The target is an AB hydrolase-1 domain-containing protein from Pseudonocardiaceae.

Target sequence: MVEQWVRAGSVELWSEVLGEDGGAPVLLVMGANAPAHGWPDEFVALLVAGGCRVVRYDHRDTGRSTKTEAGDYGMGDLARDAVAVLDAHGVERAHVVGMFS

Starting minibinder sequence: PFYVVFLLDVDRKKGKKKPPKKSIKLVVKIIKKFFPNFRSEIFIFEDDSSFLFDSMSSYFNYLKKYFKKQ

Predicted complex (target, then binder):
């Protein structure tokens, strides 16, 4: 497991990568108000065991990431956050798996 | 919960690359194993754009529109 704090403009995002560097990249994107640890550890472990390199992160205002003023960002900011996380972990392409609540 | 599976093709070097079909099938199989009791929707966004930002923007805007229609 490799943990990394990622700067995305004015915020810092907590992230981690699990699995071997050569694994098929998967980005886990949690629902808007839940932290990355909402993904079950066994689910992540099966992805890794299956040969995936899994990246997950806490959205701004969640978990360990920077807390901002409510409504002070939009979908473009969330998209830039995701890109910053992938860039920090050297991931050029990924399967994105999201959860909605 | 909803599940979205899509491939982002970010080409930091010139060229087109396609995702391995086996890794997509593996991810879908594992999702179905862990979330069988909820209605799950798997959306595959295929995008040949070299801009990861455009693909992620489409994803987040789709979420916003979908929940607005609920």
């Amino acid at each position: 497991m490799v943990e990394q704090w990622v700067r995305a403009g004015s915020v810092e995002l907590w992230s981690e990568v699990l699995g071997e560097d050569g694994g098929a990249p998967v980005l886990l994107v949690m629902g808007a108000n839940a932290p990355a640890h909402g993904w079950p550890d066994e689910f992540v472990a099966l992805l890794v065991a299956g040969g995936c390199r899994v990246v997950r992160y806490d959205h701004r205002d969640t978990g360990r990431s920077t807390k901002t003023e409510a409504g002070d960002y939009g979908m473009g900011d969330l998209a830039r956050d995701a890109v910053a996380v992938l860039d920090a972990h050297g991931v050029e392409r990924a399967h994105v798996v999201g959860m909605f609540s | 919960p909803f599940y979205v599976v899509f491939l982002l093709d970010v080409d930091r070097k010139k060229g087109k690359k396609k995702p391995p079909k086996k890794s997509i099938k593996l991810v879908v199989k594992i999702i179905k194993k862990f979330f069988p009791n909820f209605r799950s929707e798997i959306f595959i966004f295929e995008d040949d754009s070299s801009f990861l930002f455009d693909s992620m923007s489409s994803y987040f805007n789709y979420l916003k529109k979908y929940f607005k229609k609920q």

All structures and binding effects here are predictions from computer-built interfaces, not measurements.

## Variant 1

L8V + R12K leaves the modelled interaction essentially unchanged. On the binder's strand, Leu8 rests against target Val96, whereas the shorter valine only grazes target Ala94 and His95. In the following loop, Lys12 preserves arginine's salt bridge to target Asp87. The starting design remains the template.

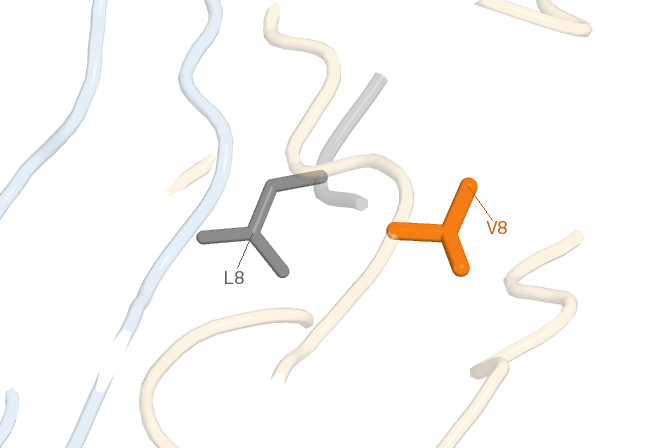
L8V, with the old binder overlaid on the new pose and no target residue near enough to draw; close-ups show old side chains gray, new ones orange and target residues blue. In every panel, a dashed line is a polar contact in that particular model; the discussion ignores those that don't recur across predictions.

## Variant 2

F38N + Y59F strengthens the modelled interaction. Binder loop position 38 has no lasting target contact either way. In the second helix, Phe59 keeps tyrosine's contact with target Val29 and adds Val96, so shedding the hydroxyl may suit this nonpolar patch. The binder's strand also gains backbone hydrogen bonds to target Gly98 and Phe100. This variant becomes the template.

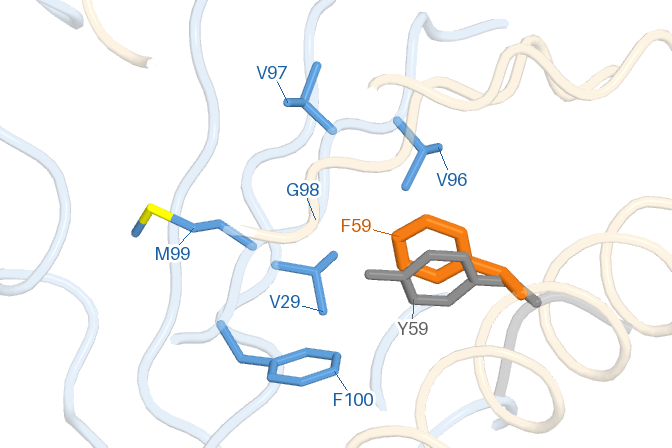
Y59F beside target Val29, Val96 and Phe100.

## Variant 3

With K17E + F60M, the modelled interaction is much weaker, and no reliable pose emerges. In the template, binder Phe60 fills a site formed by target Val29, His59, Met75, Leu78 and Ala79, while loop residue Lys17 makes a backbone hydrogen bond with target Arg93. Losing the broad ring is a plausible cause, though the charge reversal may contribute. Neither replacement is kept.

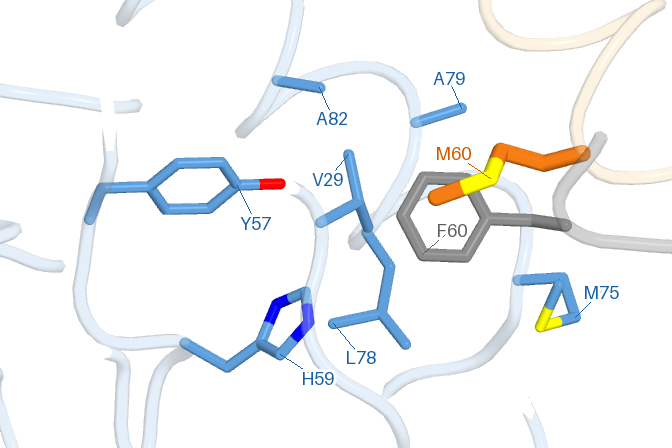
F60M among target Val29, His59, Met75, Leu78 and Ala79.

## Variant 4

D9T + L63I gives a stronger modelled interaction. Thr9 retains aspartate's hydrogen bond to target His95 and now also lies against that residue; threonine's branched side chain generally suits strands. In the second helix, Ile63 meets target Phe100 as leucine does. Either change could be responsible, and both enter the template.

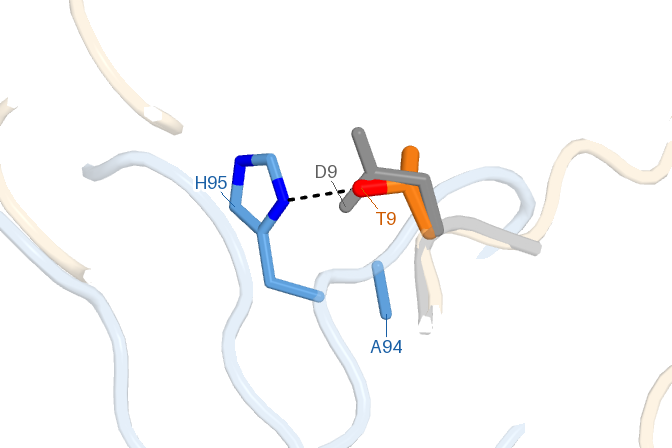
D9T beside target Ala94 and His95.

## Variant 5

The modelled interaction grows stronger with L8K + P20M. Binder position 8 keeps its backbone hydrogen bond to target Val96, which needs no particular side chain. Loop residue Pro20 only brushes the target, but the longer methionine settles against target Arg93, Ala94 and His95, a likely source of the gain. Both replacements are carried forward.

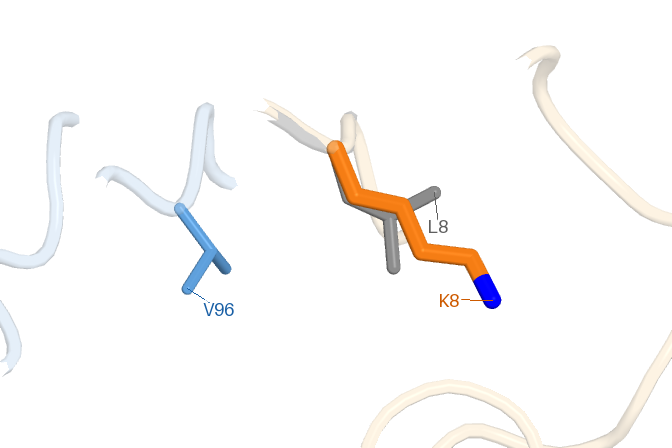
L8K beside target Val96.

## Variant 6

D11A + Y66V weakens the modelled interaction. On the binder's strand, Ala11 still touches target Arg93 but cannot form aspartate's salt bridge. Position 66, in the second helix, makes no persistent target contact before or after, so the lost charge pair is the more evident explanation. The template stands.

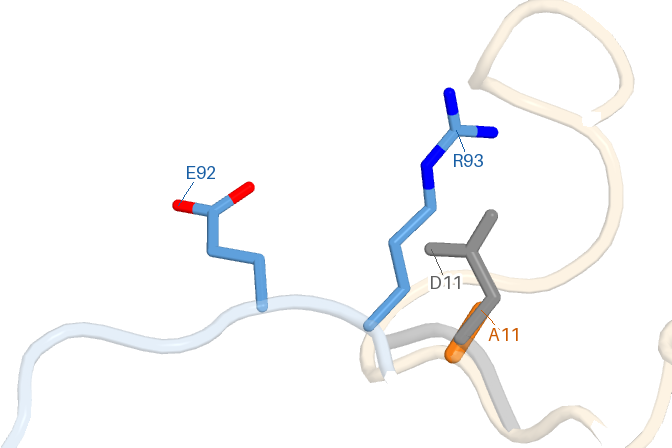
D11A near target Glu92 and Arg93.

## Variant 7

V4Y + V27I also yields a weaker modelled interaction. Tyr4 preserves the strand's backbone bond to target Phe100. In the first helix, Ile27 extends valine's contact with target His95 to Val26 and Leu47. However, binder Ile24 loses its backbone hydrogen bond to target His95, and binder Ile31 leaves target Val97, suggesting that extra bulk displaces the helix. The pair is dropped.

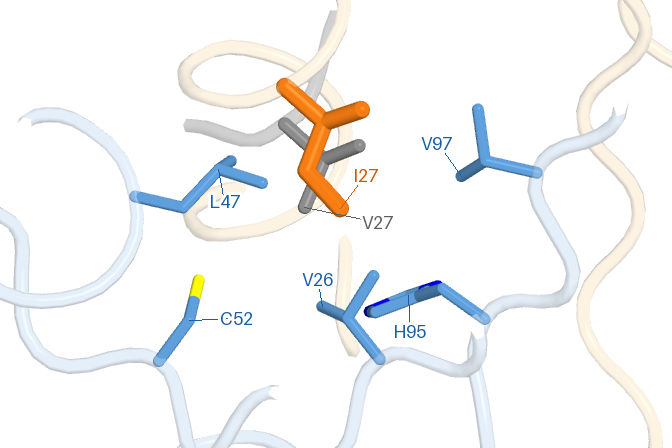
V27I among target Val26, Leu47 and His95.

## Variant 8

After F2D + V10P, the modelled interaction is far weaker. Binder position 2 only skims the target with either residue. Val10, by contrast, pairs its backbone with target Ala94 and nestles against Ala94 and Val96. Proline, which has no amide hydrogen, loses these contacts, and binder Asp11 loses its salt bridge too. Disrupted strand pairing is the likely cause. The template is retained.

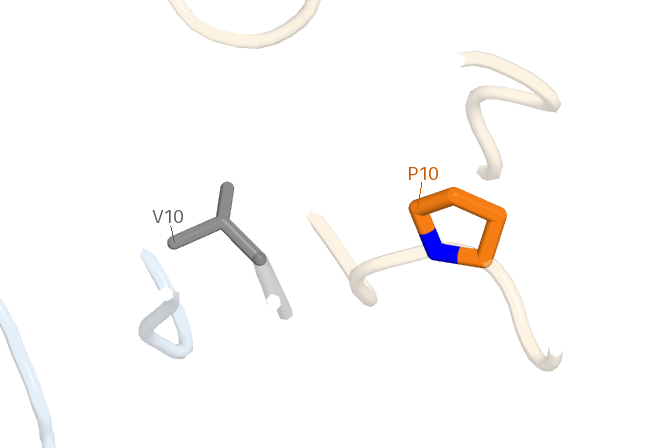
V10P, with the old binder overlaid on the new pose and no target residue within drawing range.

## Variant 9

D54S + Y62E makes the modelled interaction stronger. Neither position in the second helix engages the target steadily, before or after. Elsewhere, binder Ser23 and Phe34 gain packing against target His95 and Leu46, respectively, while other contacts lapse. The contacts offer no clear explanation. This variant is the new template.

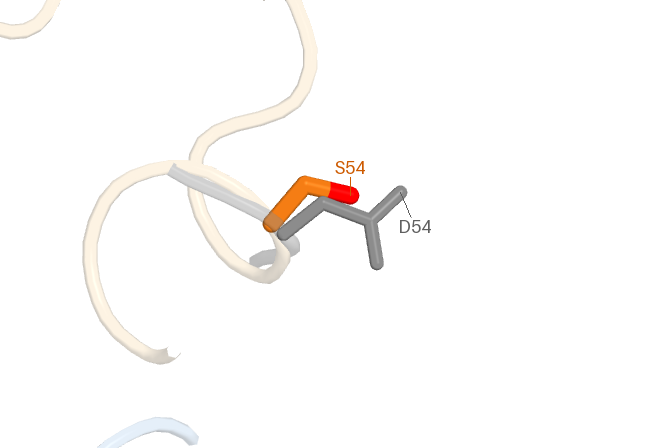
D54S, with no target residue close enough to show.

## Variant 10

K18M + M20N results in a weaker modelled interaction. The binder's loop loses the backbone hydrogen bond from position 18 to target Arg93. Met20 lies across target Pro25, Arg93 and His95, but the shorter, polar asparagine hardly reaches them. Both losses probably loosen the loop, and the template keeps Lys18 and Met20.

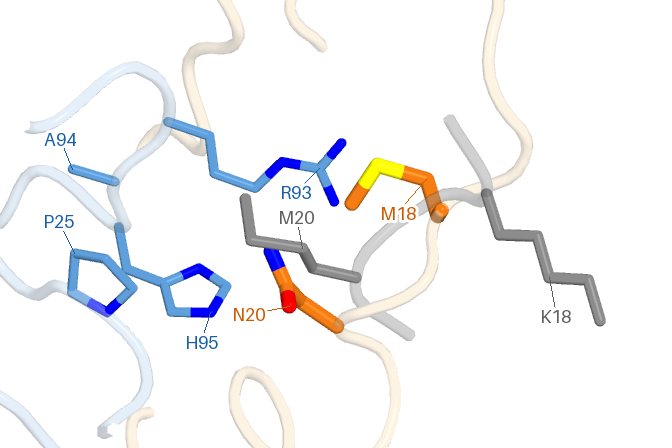
M20N and K18M near target Pro25, Arg93 and His95.

## Variant 11

The modelled interaction weakens sharply with L7I + Y66V. Binder strand position 7 moves from target His95 to Val97. Val66 now touches target Arg80 and Val83, while binder Leu52 leaves that valine and the first helix loses contacts. This suggests a rearranged fit, perhaps because isoleucine branches nearer the backbone, although Y66V also appears in the weaker variant 6. Neither is adopted.

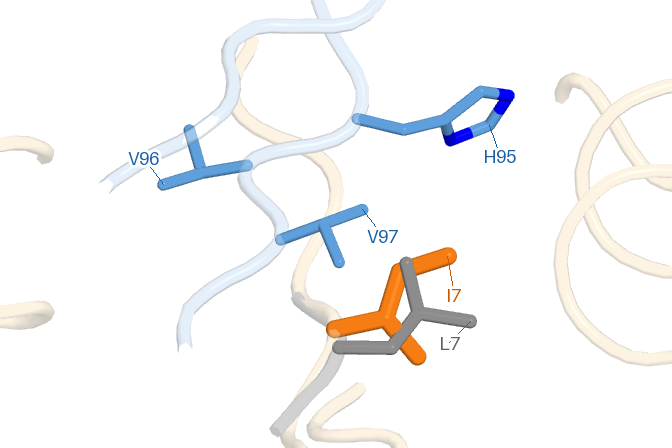
L7I beside target His95, Val96 and Val97.

## Variant 12

V4H + R12K produces a much weaker modelled interaction. His4 keeps the backbone bond to target Phe100, and Lys12 keeps arginine's links to target Asp87 and Glu92. Elsewhere, binder Lys13 loses its salt bridge to target Glu92, and both helices lose contacts. R12K is tolerated in variant 1, which casts suspicion on His4, though that template differs. The current one stays.

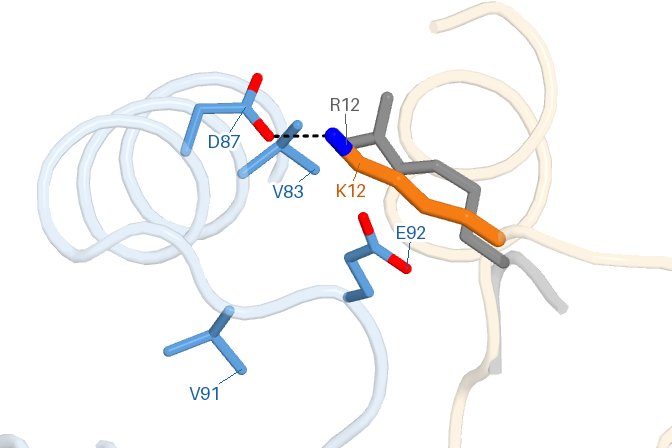
R12K near target Asp87 and Glu92.

## Variant 13

With V4H + R39G, the modelled interaction gets weaker. Binder loop position 39 has no regular target partner with either residue. His4 again holds its backbone bond, and binder Lys13 again loses its salt bridge. Valine may support the strand better than histidine or tyrosine, but no variant isolates this position. The template is unchanged.

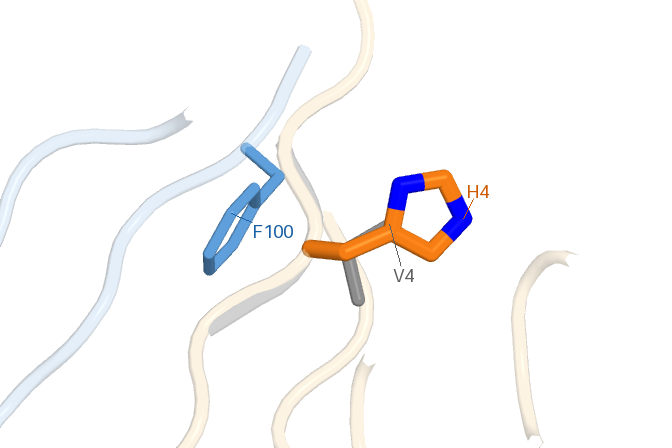
V4H beside target Phe100.

## Variant 14

D11A + V27I leaves the modelled interaction weaker. Ala11 again gives up the salt bridge to target Arg93. Ile27 adds target Val26, but binder Leu7 and Val10 lose packing along the target strand. As in variant 7, the larger side chain gains a neighbour while contacts elsewhere disappear. Both replacements are set aside.

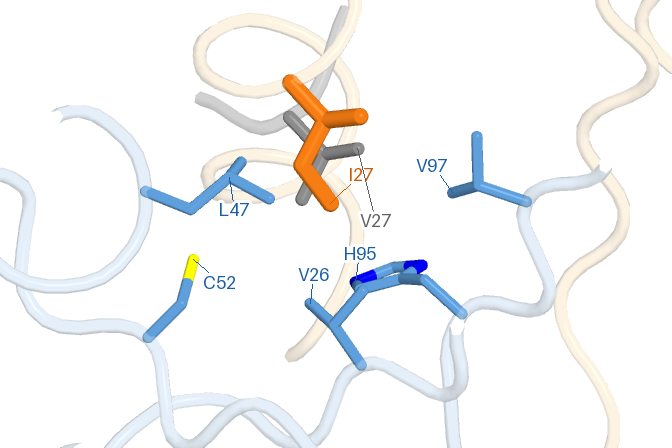
V27I near target Val26, His95 and Val97.

## Variant 15

F2W + K13Y makes no appreciable difference to the modelled interaction. Trp2, like phenylalanine, only grazes target Phe100 and Ser101. Tyr13 trades lysine's salt bridge with target Glu92 for a hydrogen bond and packing against Glu92 and Arg93, apparently an even exchange. The template stays in place.

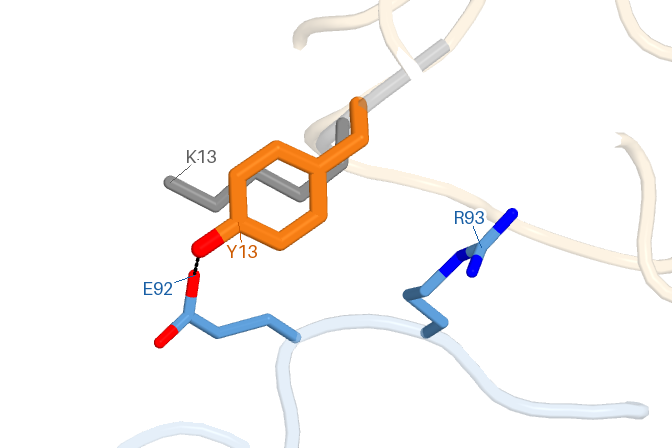
K13Y beside target Glu92 and Arg93.

## Variant 16

The modelled interaction becomes far weaker with V10A + I63M. Ala10 keeps the backbone bond to target Ala94 but loses valine's packing against Ala94 and Val96. Met63 retains target Phe100 and adds Gly98. Together with variant 8, this suggests that binder position 10 needs nonpolar bulk as well as backbone pairing, although methionine may share responsibility. The pair is not kept.

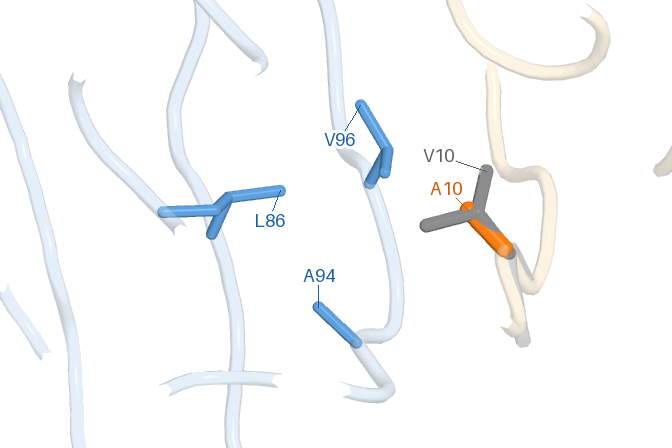
V10A among target Leu86, Ala94 and Val96.

## What the target asks of a binder

The best design is variant 9, carrying L8K + D9T + P20M + F38N + Y59F + D54S + Y62E + L63I. Its modelled interaction is much stronger than the starting design's, and its predicted interface is confident.

Final sequence: PFYVVFLKTVDRKKGKKKPMKKSIKLVVKIIKKFFPNNRSEIFIFEDDSSFLFSSMSSFFNEIKKYFKKQ

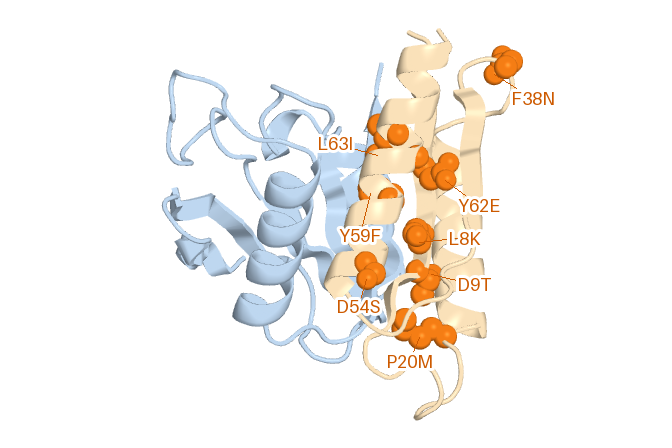
The final complex, with the target pale blue, the binder pale orange and side chains differing from the start as orange spheres.

The predictions favor a binder strand whose positions 4, 6, 8 and 10 pair with the backbone of target Phe100, Gly98, Val96 and Ala94. They favor valine at binder positions 4 and 10, leucine at 7 and threonine at 9. Nearby, binder Asp11 complements target Arg93, a positive residue at 12 meets target Asp87, and a long nonpolar side chain at 20 covers target Pro25 and His95.

The helices supply hydrophobic packing. Binder Ile30, Ile31 and Phe34 surround target Phe43, aromatic rings at 59 and 60 meet target Val96 and the Val29 site, and binder Ile63 touches target Phe100.

Since replacements come in pairs, individual effects remain inferences. The predictions argue against proline or alanine at binder position 10, bulkier residues at 4 and 27, isoleucine at 7, removing the charge at 11, a short polar residue at 20, and giving up the ring at 60.